Interviewer: What is the target, and where does the binder sit?

Designer: It is a Micrococcaceae transferase, possibly just one domain. A 92-residue minibinder lays its first two helices across the target's strands and loops. Every structure and binding effect here is computed rather than measured.

Interviewer: The target sequence is MNAKFVSVEDDAGKVTRYVRHANGGGLVAPGAAVPESTRVGPMTYVESGARIGAGSRIGHGSWVDHDATVGDRAVIGDGVRIGRGTVIGNKVHVGSHSRIGSGVLIEHGVHLDSDSTVPDGGQVLLGSRTSERIHGKNRPHARGKGRIAA

The starting binder is SEAAEARAHRIARKVMKLFWKKGSPELKEVYDKFLKLIEIILNLDSGEVEKRKKELKKLVPLDPEELKEILDIAGDIGFTDEQIELVKKIYQ

The predicted pose of the binder on its target:
């Protein structure tokens, strides 16, 4: 079985031909951008409009939803959901089985442990210095690891 | 084989959505194993399972609790009754 295209049925019953990514064997939708240097593991889907930077790694059974951006040299684990329009910075680590919502921002260099959950619209920033830029807005704080705004 | 892969992806996407929607702790521990099991067994018949039983158990080792969790949701995600029986046969 060496076909470059794999048919996948969406929720509306529409069949889309994904391209099997040579580096890792994952599936890349038409209109997504994934460089050869980035590994996309088996049973992982990268949806249309998503862009993944160079030298990154995405594990087995993950899902990068429409229009999401993943930076350079990011490490995304197994079984990770990255929701629509989410922006993940360079060198971010997202632990396996994490659920990252839609419209999330994860600042470069953040490390999220396995099984993390970031709700839709959440922000995960490094360090307390950056956390002081917004007055009158509730946001959680974290040190050395990513923090989740809810 | 193309048809089998297409079925595997359809089922895998249902598993992923169920896992993310529910956030079930039980499913999390077996999630990776379940996806691998889907990929392997969707093309096997009863005779092939019997021939390769020990190999399959090594490739996707499941304890009784993990097997129960998989079987509890298998019908909902699109396994046929025949496929459910094949999974049971592997781990009996």
């Amino acid at each position: 079985m060496n076909a470059k295209f794999v048919s996948v049925e969406d929720d509306a019953g529409k069949v889309t031909r994904y391209v099997r990514h040579a580096n890792g064997g994952g599936l890349v939708a038409p209109g997504a951008a994934v460089p050869e240097s980035t590994r996309v593991g088996p049973m992982t889907y990268v949806e249309s409009g998503a862009r993944i930077g160079a030298g990154s790694r995405i594990g087995h059974g993950s899902w990068v939803d429409h229009d999401a951006t993943v930076g350079d040299r990011a490490v995304i684990g197994d079984g990770v959901r990255i929701g629509r329009g989410t922006v993940i910075g360079n060198k971010v680590h997202v632990g396996s089985h994490s659920r990252i919502g839609s419209g999330v921002l994860i600042e470069h260099g953040v490390h999220l442990d396995s099984d993390s959950t970031v709700p839709d619209g959440g922000q995960v920033l490094l360090g307390s210095r950056t956390s002081e830029r917004i007055h009158g807005k509730n946001r959680p704080h974290a040190r050395g690891k990513g923090r989740i705004a809810a | 084989s193309e048809a089998a892969e297409a079925r595997a992806h359809r089922i895998a996407r249902k598993v992923m959505k169920l896992f993310w929607k529910k956030g079930s702790p039980e499913l999390k521990e077996v999630y990776d194993k379940f996806l691998k099991l889907i990929e392997i067994i969707l093309n096997l018949d009863s005779g092939e399972v019997e021939k390769r039983k020990k190999e399959l158990k090594k490739l996707v080792p499941l304890d009784p609790e993990e097997l129960k969790e998989i079987l509890d949701i298998a019908g909902d995600i699109g396994f046929t009754d025949e496929q459910i029986e094949l999974v049971k046969k592997i781990y009996q």

What comes of giving the binder arginine in place of Glu2, leucine in place of Arg13 and glutamate in place of Leu35?

Designer: On helix 1, Glu2 has no steady partner, while Arg13 lies against target Val8, Tyr45 and Trp63 and pairs with Glu47. Leu35, on helix 2, grazes target His60 and Gly61. The calculation strongly disfavors this variant and finds no reliable placement. Losing Arg13's contacts is a plausible cause.

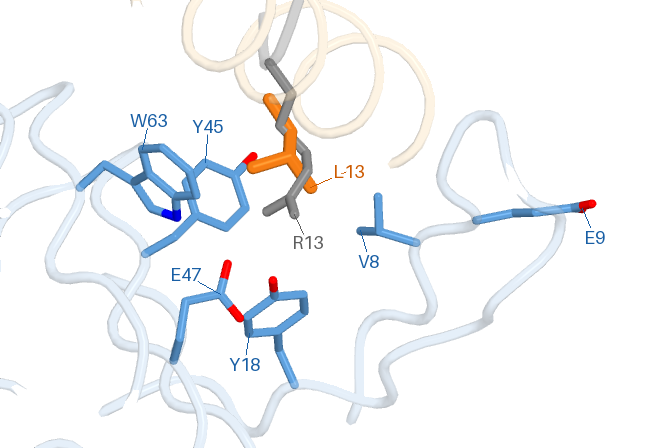
Leucine (orange) in place of Arg13 (gray), with target residues including Tyr45, Glu47 and Trp63 in blue. Dashes in these pictures mark polar contacts in a single prediction; the text follows the consensus of the predictions, so the two can differ.

Interviewer: And arginine in place of Lys17, with lysine in place of Glu29?

Designer: Lys17 pairs with target Asp11 and touches Trp63; Glu29 has no lasting contact. Predicted binding strengthens, making this the running best. Arg17 keeps the salt bridge but leaves Trp63, and Lys29 stays unengaged. Arginine's broad charged group may suit Asp11 better.

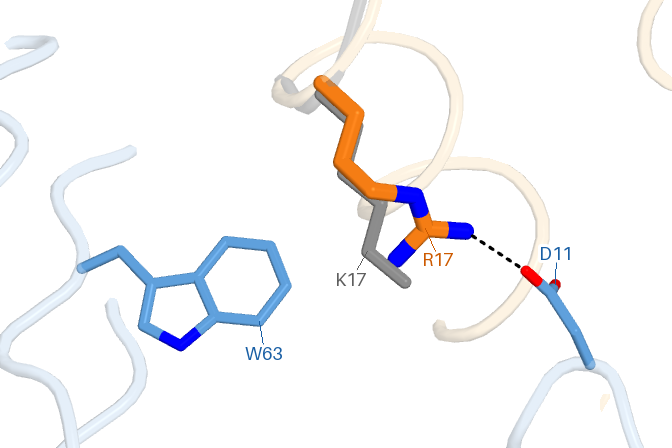
Arginine in place of Lys17, with target Asp11 and Trp63.

Interviewer: Building on that, isoleucine in place of Ala8, arginine in place of Lys14 and phenylalanine in place of Leu44?

Designer: Only Lys14 reaches the target, brushing Asp11. The calculation favors the variant, and all three substitutions carry forward. Arg14 adds a second salt bridge to Asp11, the likeliest benefit, since Ile8 and loop residue Phe44 find no steady partners.

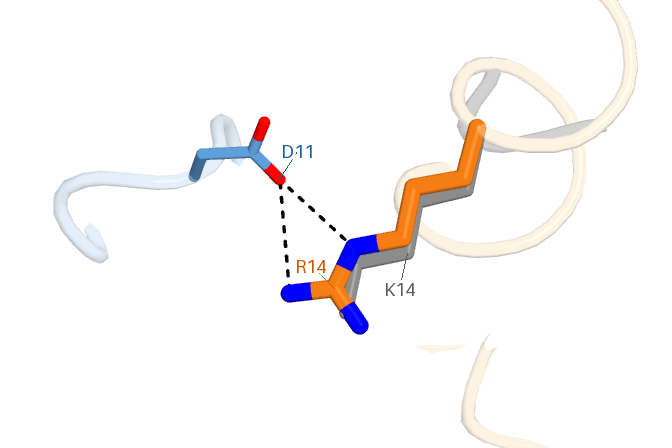
Arginine in place of Lys14, with target Asp11.

Interviewer: What about glutamate in place of Arg14, methionine in place of Asp32 and phenylalanine in place of Leu42?

Designer: Arg14 holds that bridge. On helix 2, Asp32 hydrogen-bonds to target His97 near the like-charged Asp78, and Leu42 skims target Met43. Binding is predicted to weaken. Glu14 probably repels Asp11, Met32 trades the hydrogen bond for packing against target His60, and Phe42 has no steady contact.

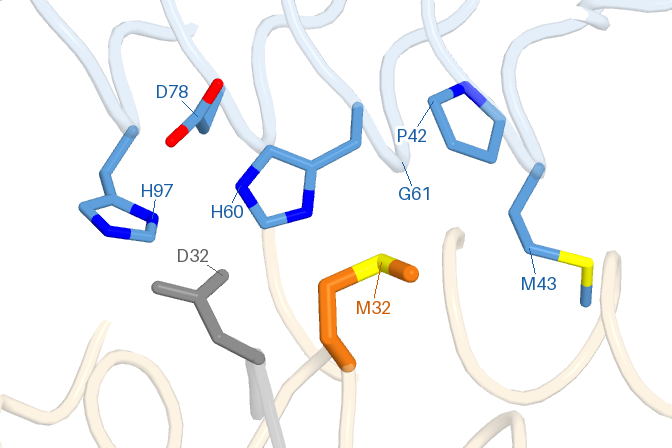
Methionine in place of Asp32, with target His60, Asp78 and His97.

Interviewer: Leucine in place of Arg13, with arginine in place of Glu39?

Designer: Arg13 has its original partners; Glu39, on helix 2, touches target Met43 and hydrogen-bonds to His60. The pair is heavily disfavored by the calculation. Leu13 retains only target Tyr45, and Arg39 scarcely reaches Met43. Losing polar contacts and packing on both helices probably explains it.

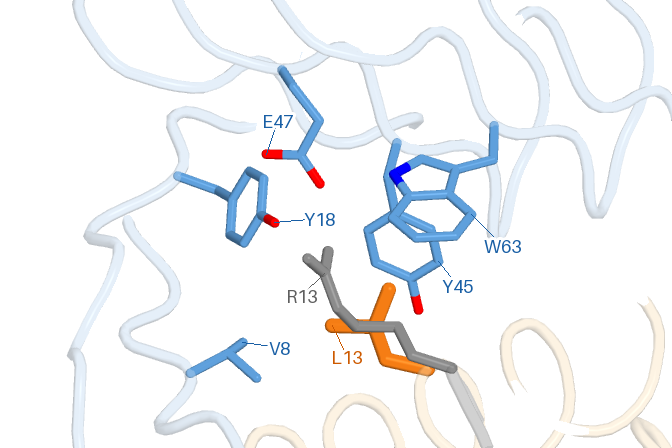
Leucine in place of Arg13, with target Val8, Tyr45, Glu47 and Trp63.

Interviewer: Methionine in place of Ala6 and histidine in place of Lys36?

Designer: Ala6 nestles against target Ser7, Val8 and Glu9, bonding backbone to backbone with Glu9; Lys36 grazes target His60. Computed binding weakens. Met6 reaches target Val15 but loses Val8 and the backbone bond, while His36 hydrogen-bonds to His60. A small residue at position 6 may let the helix approach that strand.

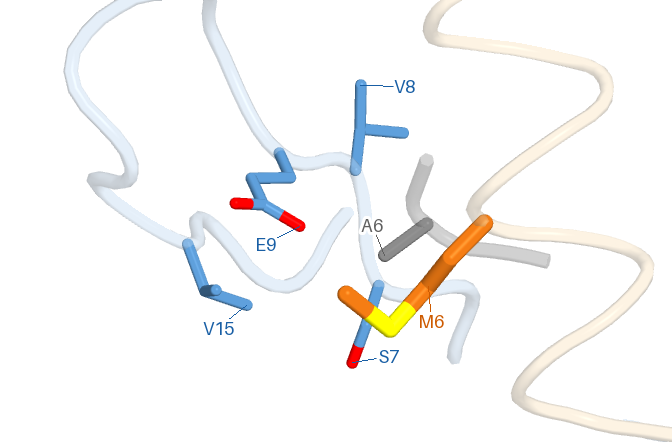
Methionine in place of Ala6, with target Ser7, Val8, Glu9 and Val15.

Interviewer: How about lysine in place of Arg14 and phenylalanine in place of Tyr31?

Designer: Arg14 bridges to target Asp11. Tyr31, on helix 2, hydrogen-bonds to target Gly61's backbone and rests on Gly79 and His97. The calculation disfavors this variant. Phe31 keeps the packing but lacks the bonding hydroxyl, and Lys14 loses the bridge; either could be responsible.

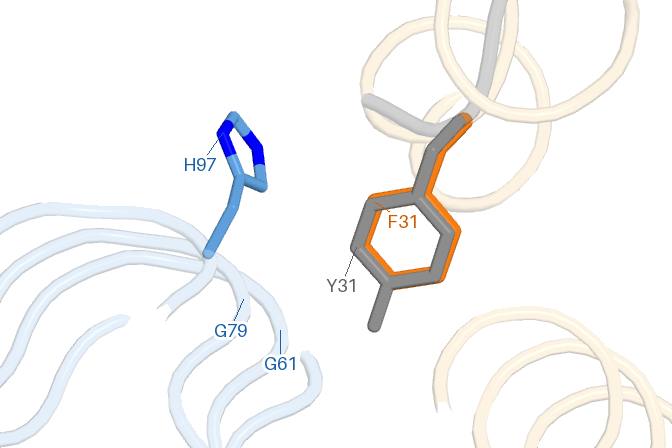
Phenylalanine in place of Tyr31, with target Gly61, Gly79 and His97.

Interviewer: Phenylalanine in place of Ile8, leucine in place of Phe19 and phenylalanine in place of Tyr31?

Designer: Ile8 is unengaged, Phe19 leans on target His97, and Tyr31 has those same contacts. These substitutions are predicted to weaken binding. Phe8 gains target Met43, but Leu19 loses contact and Phe31 only brushes target His60 and Gly61, suggesting a looser fit around His97.

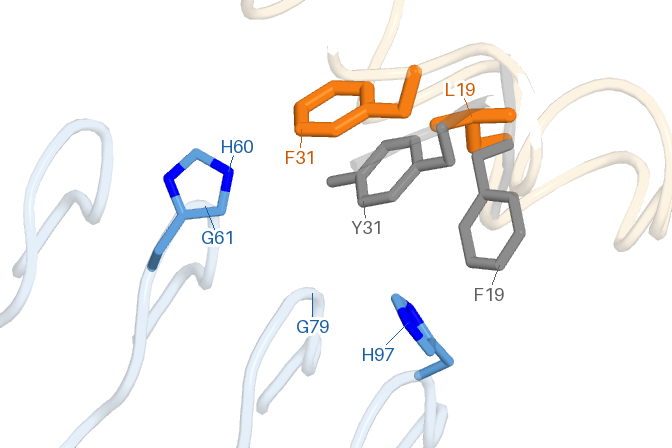
Phenylalanine in place of Tyr31 and leucine in place of Phe19, with target Gly61 and His97.

Interviewer: Serine in place of Arg14, lysine in place of Arg17 and glutamate in place of Lys36?

Designer: Both arginines pair with target Asp11, and Lys36 skims target His60. The combination is disfavored by the calculation. Lys17 keeps its bridge and regains target Trp63, and Glu36 remains marginal, so the likely cost is Ser14, short, uncharged and unpaired.

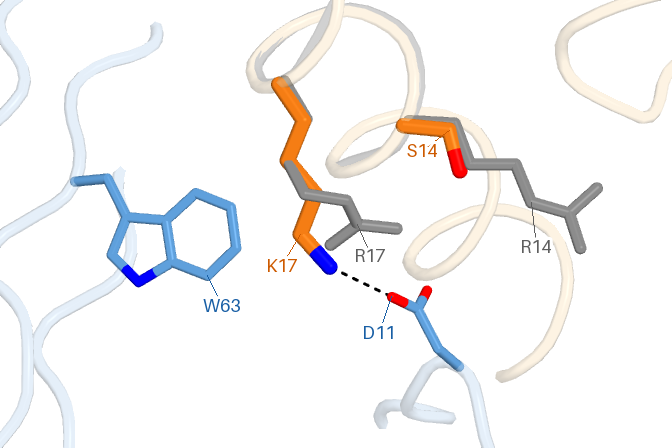
Lysine in place of Arg17 and serine in place of Arg14, with target Asp11 and Trp63.

Interviewer: What of phenylalanine in place of Arg7, valine in place of His9 and tyrosine in place of Arg10?

Designer: Arg7 grazes target Glu9, while Arg10 forms a salt bridge with it. Binder His9 sits against target Val6, Val8 and Leu27 and hydrogen-bonds to Tyr45. Predicted binding weakens sharply. No trustworthy arrangement emerges, perhaps because the replacements can supply neither that hydrogen bond nor the bridge.

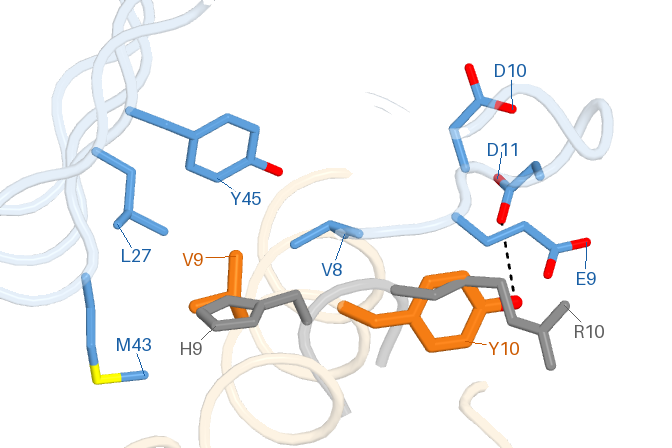
Valine in place of His9 and tyrosine in place of Arg10, with target Glu9 and Tyr45.

Interviewer: Methionine in place of His9, glutamate in place of Asp32 and lysine in place of Glu39?

Designer: The original residues hydrogen-bond to target Tyr45, His97 and His60, respectively. The calculation strongly disfavors this set and leaves the binder's position uncertain. Disturbing those bonds together may be too much.

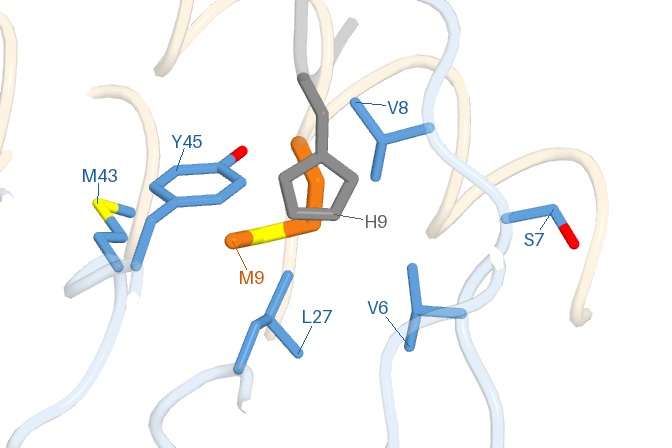
Methionine in place of His9, with target Val8, Leu27 and Tyr45.

Interviewer: Tryptophan in place of Asp32, histidine in place of Lys36 and phenylalanine in place of Glu39?

Designer: Asp32 and Glu39 bond to the target's histidines, and Lys36 brushes His60. Much weaker binding is predicted. Trp32 and His36 settle against His60, and Phe39 against target Met43, but ring packing apparently cannot replace the hydrogen bonds.

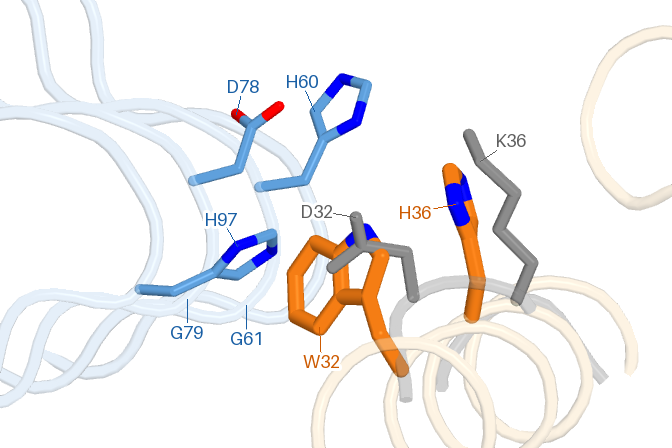
Tryptophan in place of Asp32 and histidine in place of Lys36, with target His60 and His97.

Interviewer: And arginine in place of Phe19, with leucine in place of Lys36?

Designer: Phe19 contacts target His97; Lys36 hardly meets target His60. Predicted binding is essentially unchanged, so the running best stays. Leu36 remains marginal. Arg19 takes over binder Tyr31's hydrogen bond to target Gly61 and its packing against Gly79, so gains and losses may cancel.

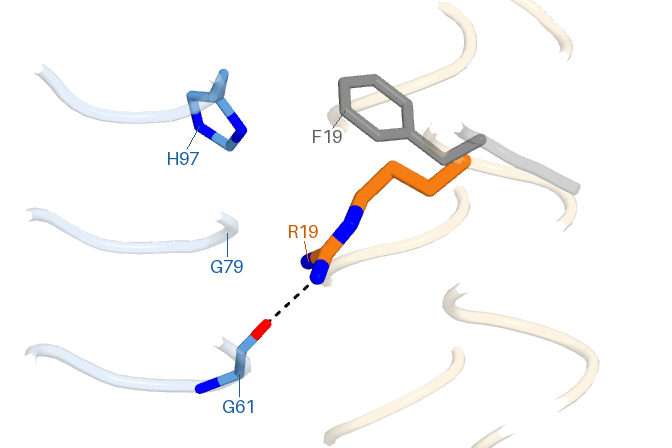
Arginine in place of Phe19, with target Gly61, Gly79 and His97.

Interviewer: Isoleucine in place of both His9 and Arg13?

Designer: Both contact target Val8 and Tyr45, and Arg13 also engages Trp63 and Glu47. This is strongly disfavored by the calculation, with no dependable binding geometry. Isoleucine offers neither side-chain hydrogen bonding nor charge, which this patch seems to need.

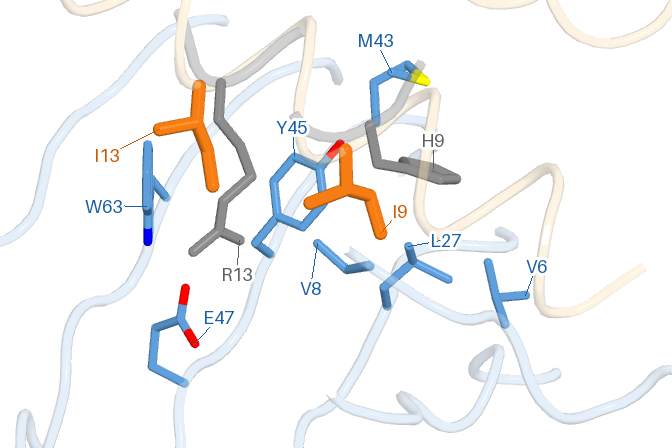
Isoleucine in place of His9 and Arg13, overlaid on the running best's pose, with target Tyr45 and Glu47.

Interviewer: Aspartate in place of Glu2, methionine in place of Asp32 and glutamine in place of Glu39?

Designer: In the running best, these positions hydrogen-bond to target Ser7, His97 and His60, respectively. Modelled binding weakens. Asp2 disengages, Met32 rests on His60, and Gln39 keeps only target Met43. Any of the lost bonds could matter.

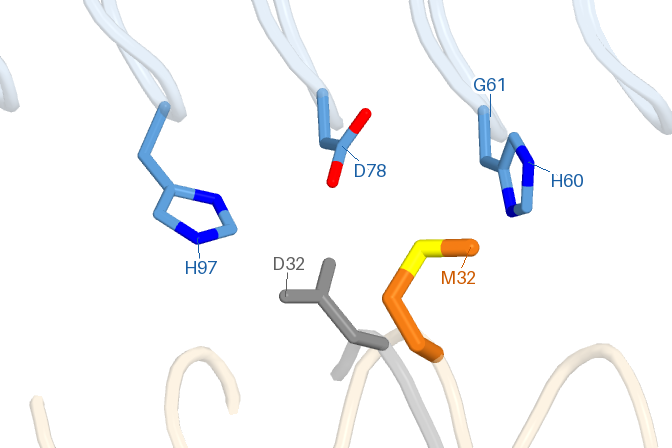
Methionine in place of Asp32, with target His60, Gly61, Asp78 and His97.

Interviewer: Glutamate in place of Arg7, phenylalanine in place of Val15 and isoleucine in place of Val49?

Designer: Arg7 skims target Glu9; Val15 and helix 3's Val49 have no steady partners. The calculation favors this variant, which becomes the running best. None of the new residues steadily touches the target, so their contacts don't explain the gain. Elsewhere, binder Glu5 engages target Val6 and Arg20, binder Ile8 meets target Met43, and contacts with target Ser7 disappear.

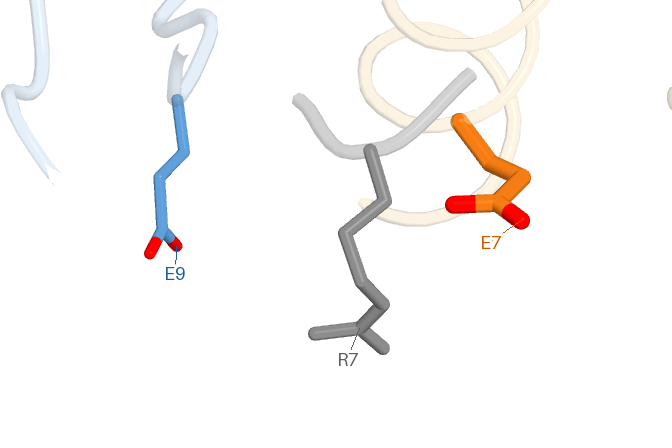
Glutamate in place of Arg7, with target Glu9.

Interviewer: Which design is best overall?

Designer: That one, predicted to bind far better than the start. It carries Glu7, Ile8, Arg14, Phe15, Arg17, Lys29, Phe44 and Ile49.

Its sequence is SEAAEAEIHRIARRFMRLFWKKGSPELKKVYDKFLKLIEIILNFDSGEIEKRKKELKKLVPLDPEELKEILDIAGDIGFTDEQIELVKKIYQ

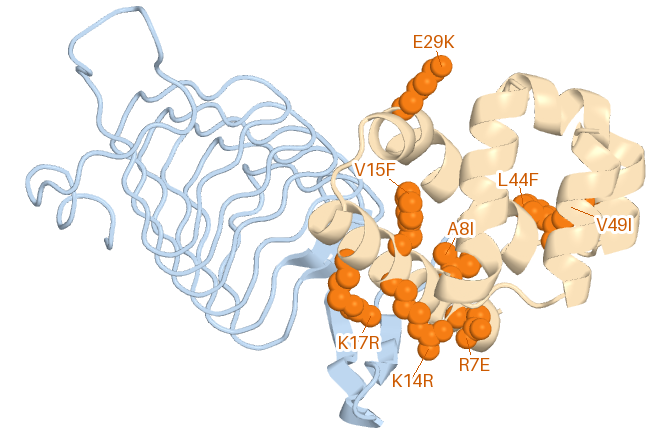
The final complex, with the target pale blue, the binder pale orange and substituted side chains as orange spheres.

Interviewer: What does this target want from a binder?

Designer: On helix 1, the predictions favor side chains that combine packing with polar bonds: histidine at 9 for target Tyr45, arginine at 13 for Trp63 and Glu47, and arginines at 14 and 17 for Asp11. Binder Met16 and Trp20 pack around target Trp63, and binder Lys28 pairs with target Asp115, though no variant tests them.

On helix 2, they favor tyrosine at 31 for target Gly61's backbone and acidic residues at 32 and 39 near the target's histidines, although Glu39 has no steady contact in the final model. They disfavor bulk at 6, aliphatic residues at 9 or 13, a short or acidic residue at 14, and hydrophobic residues at 32. Because substitutions always come in groups, each preference remains an inference.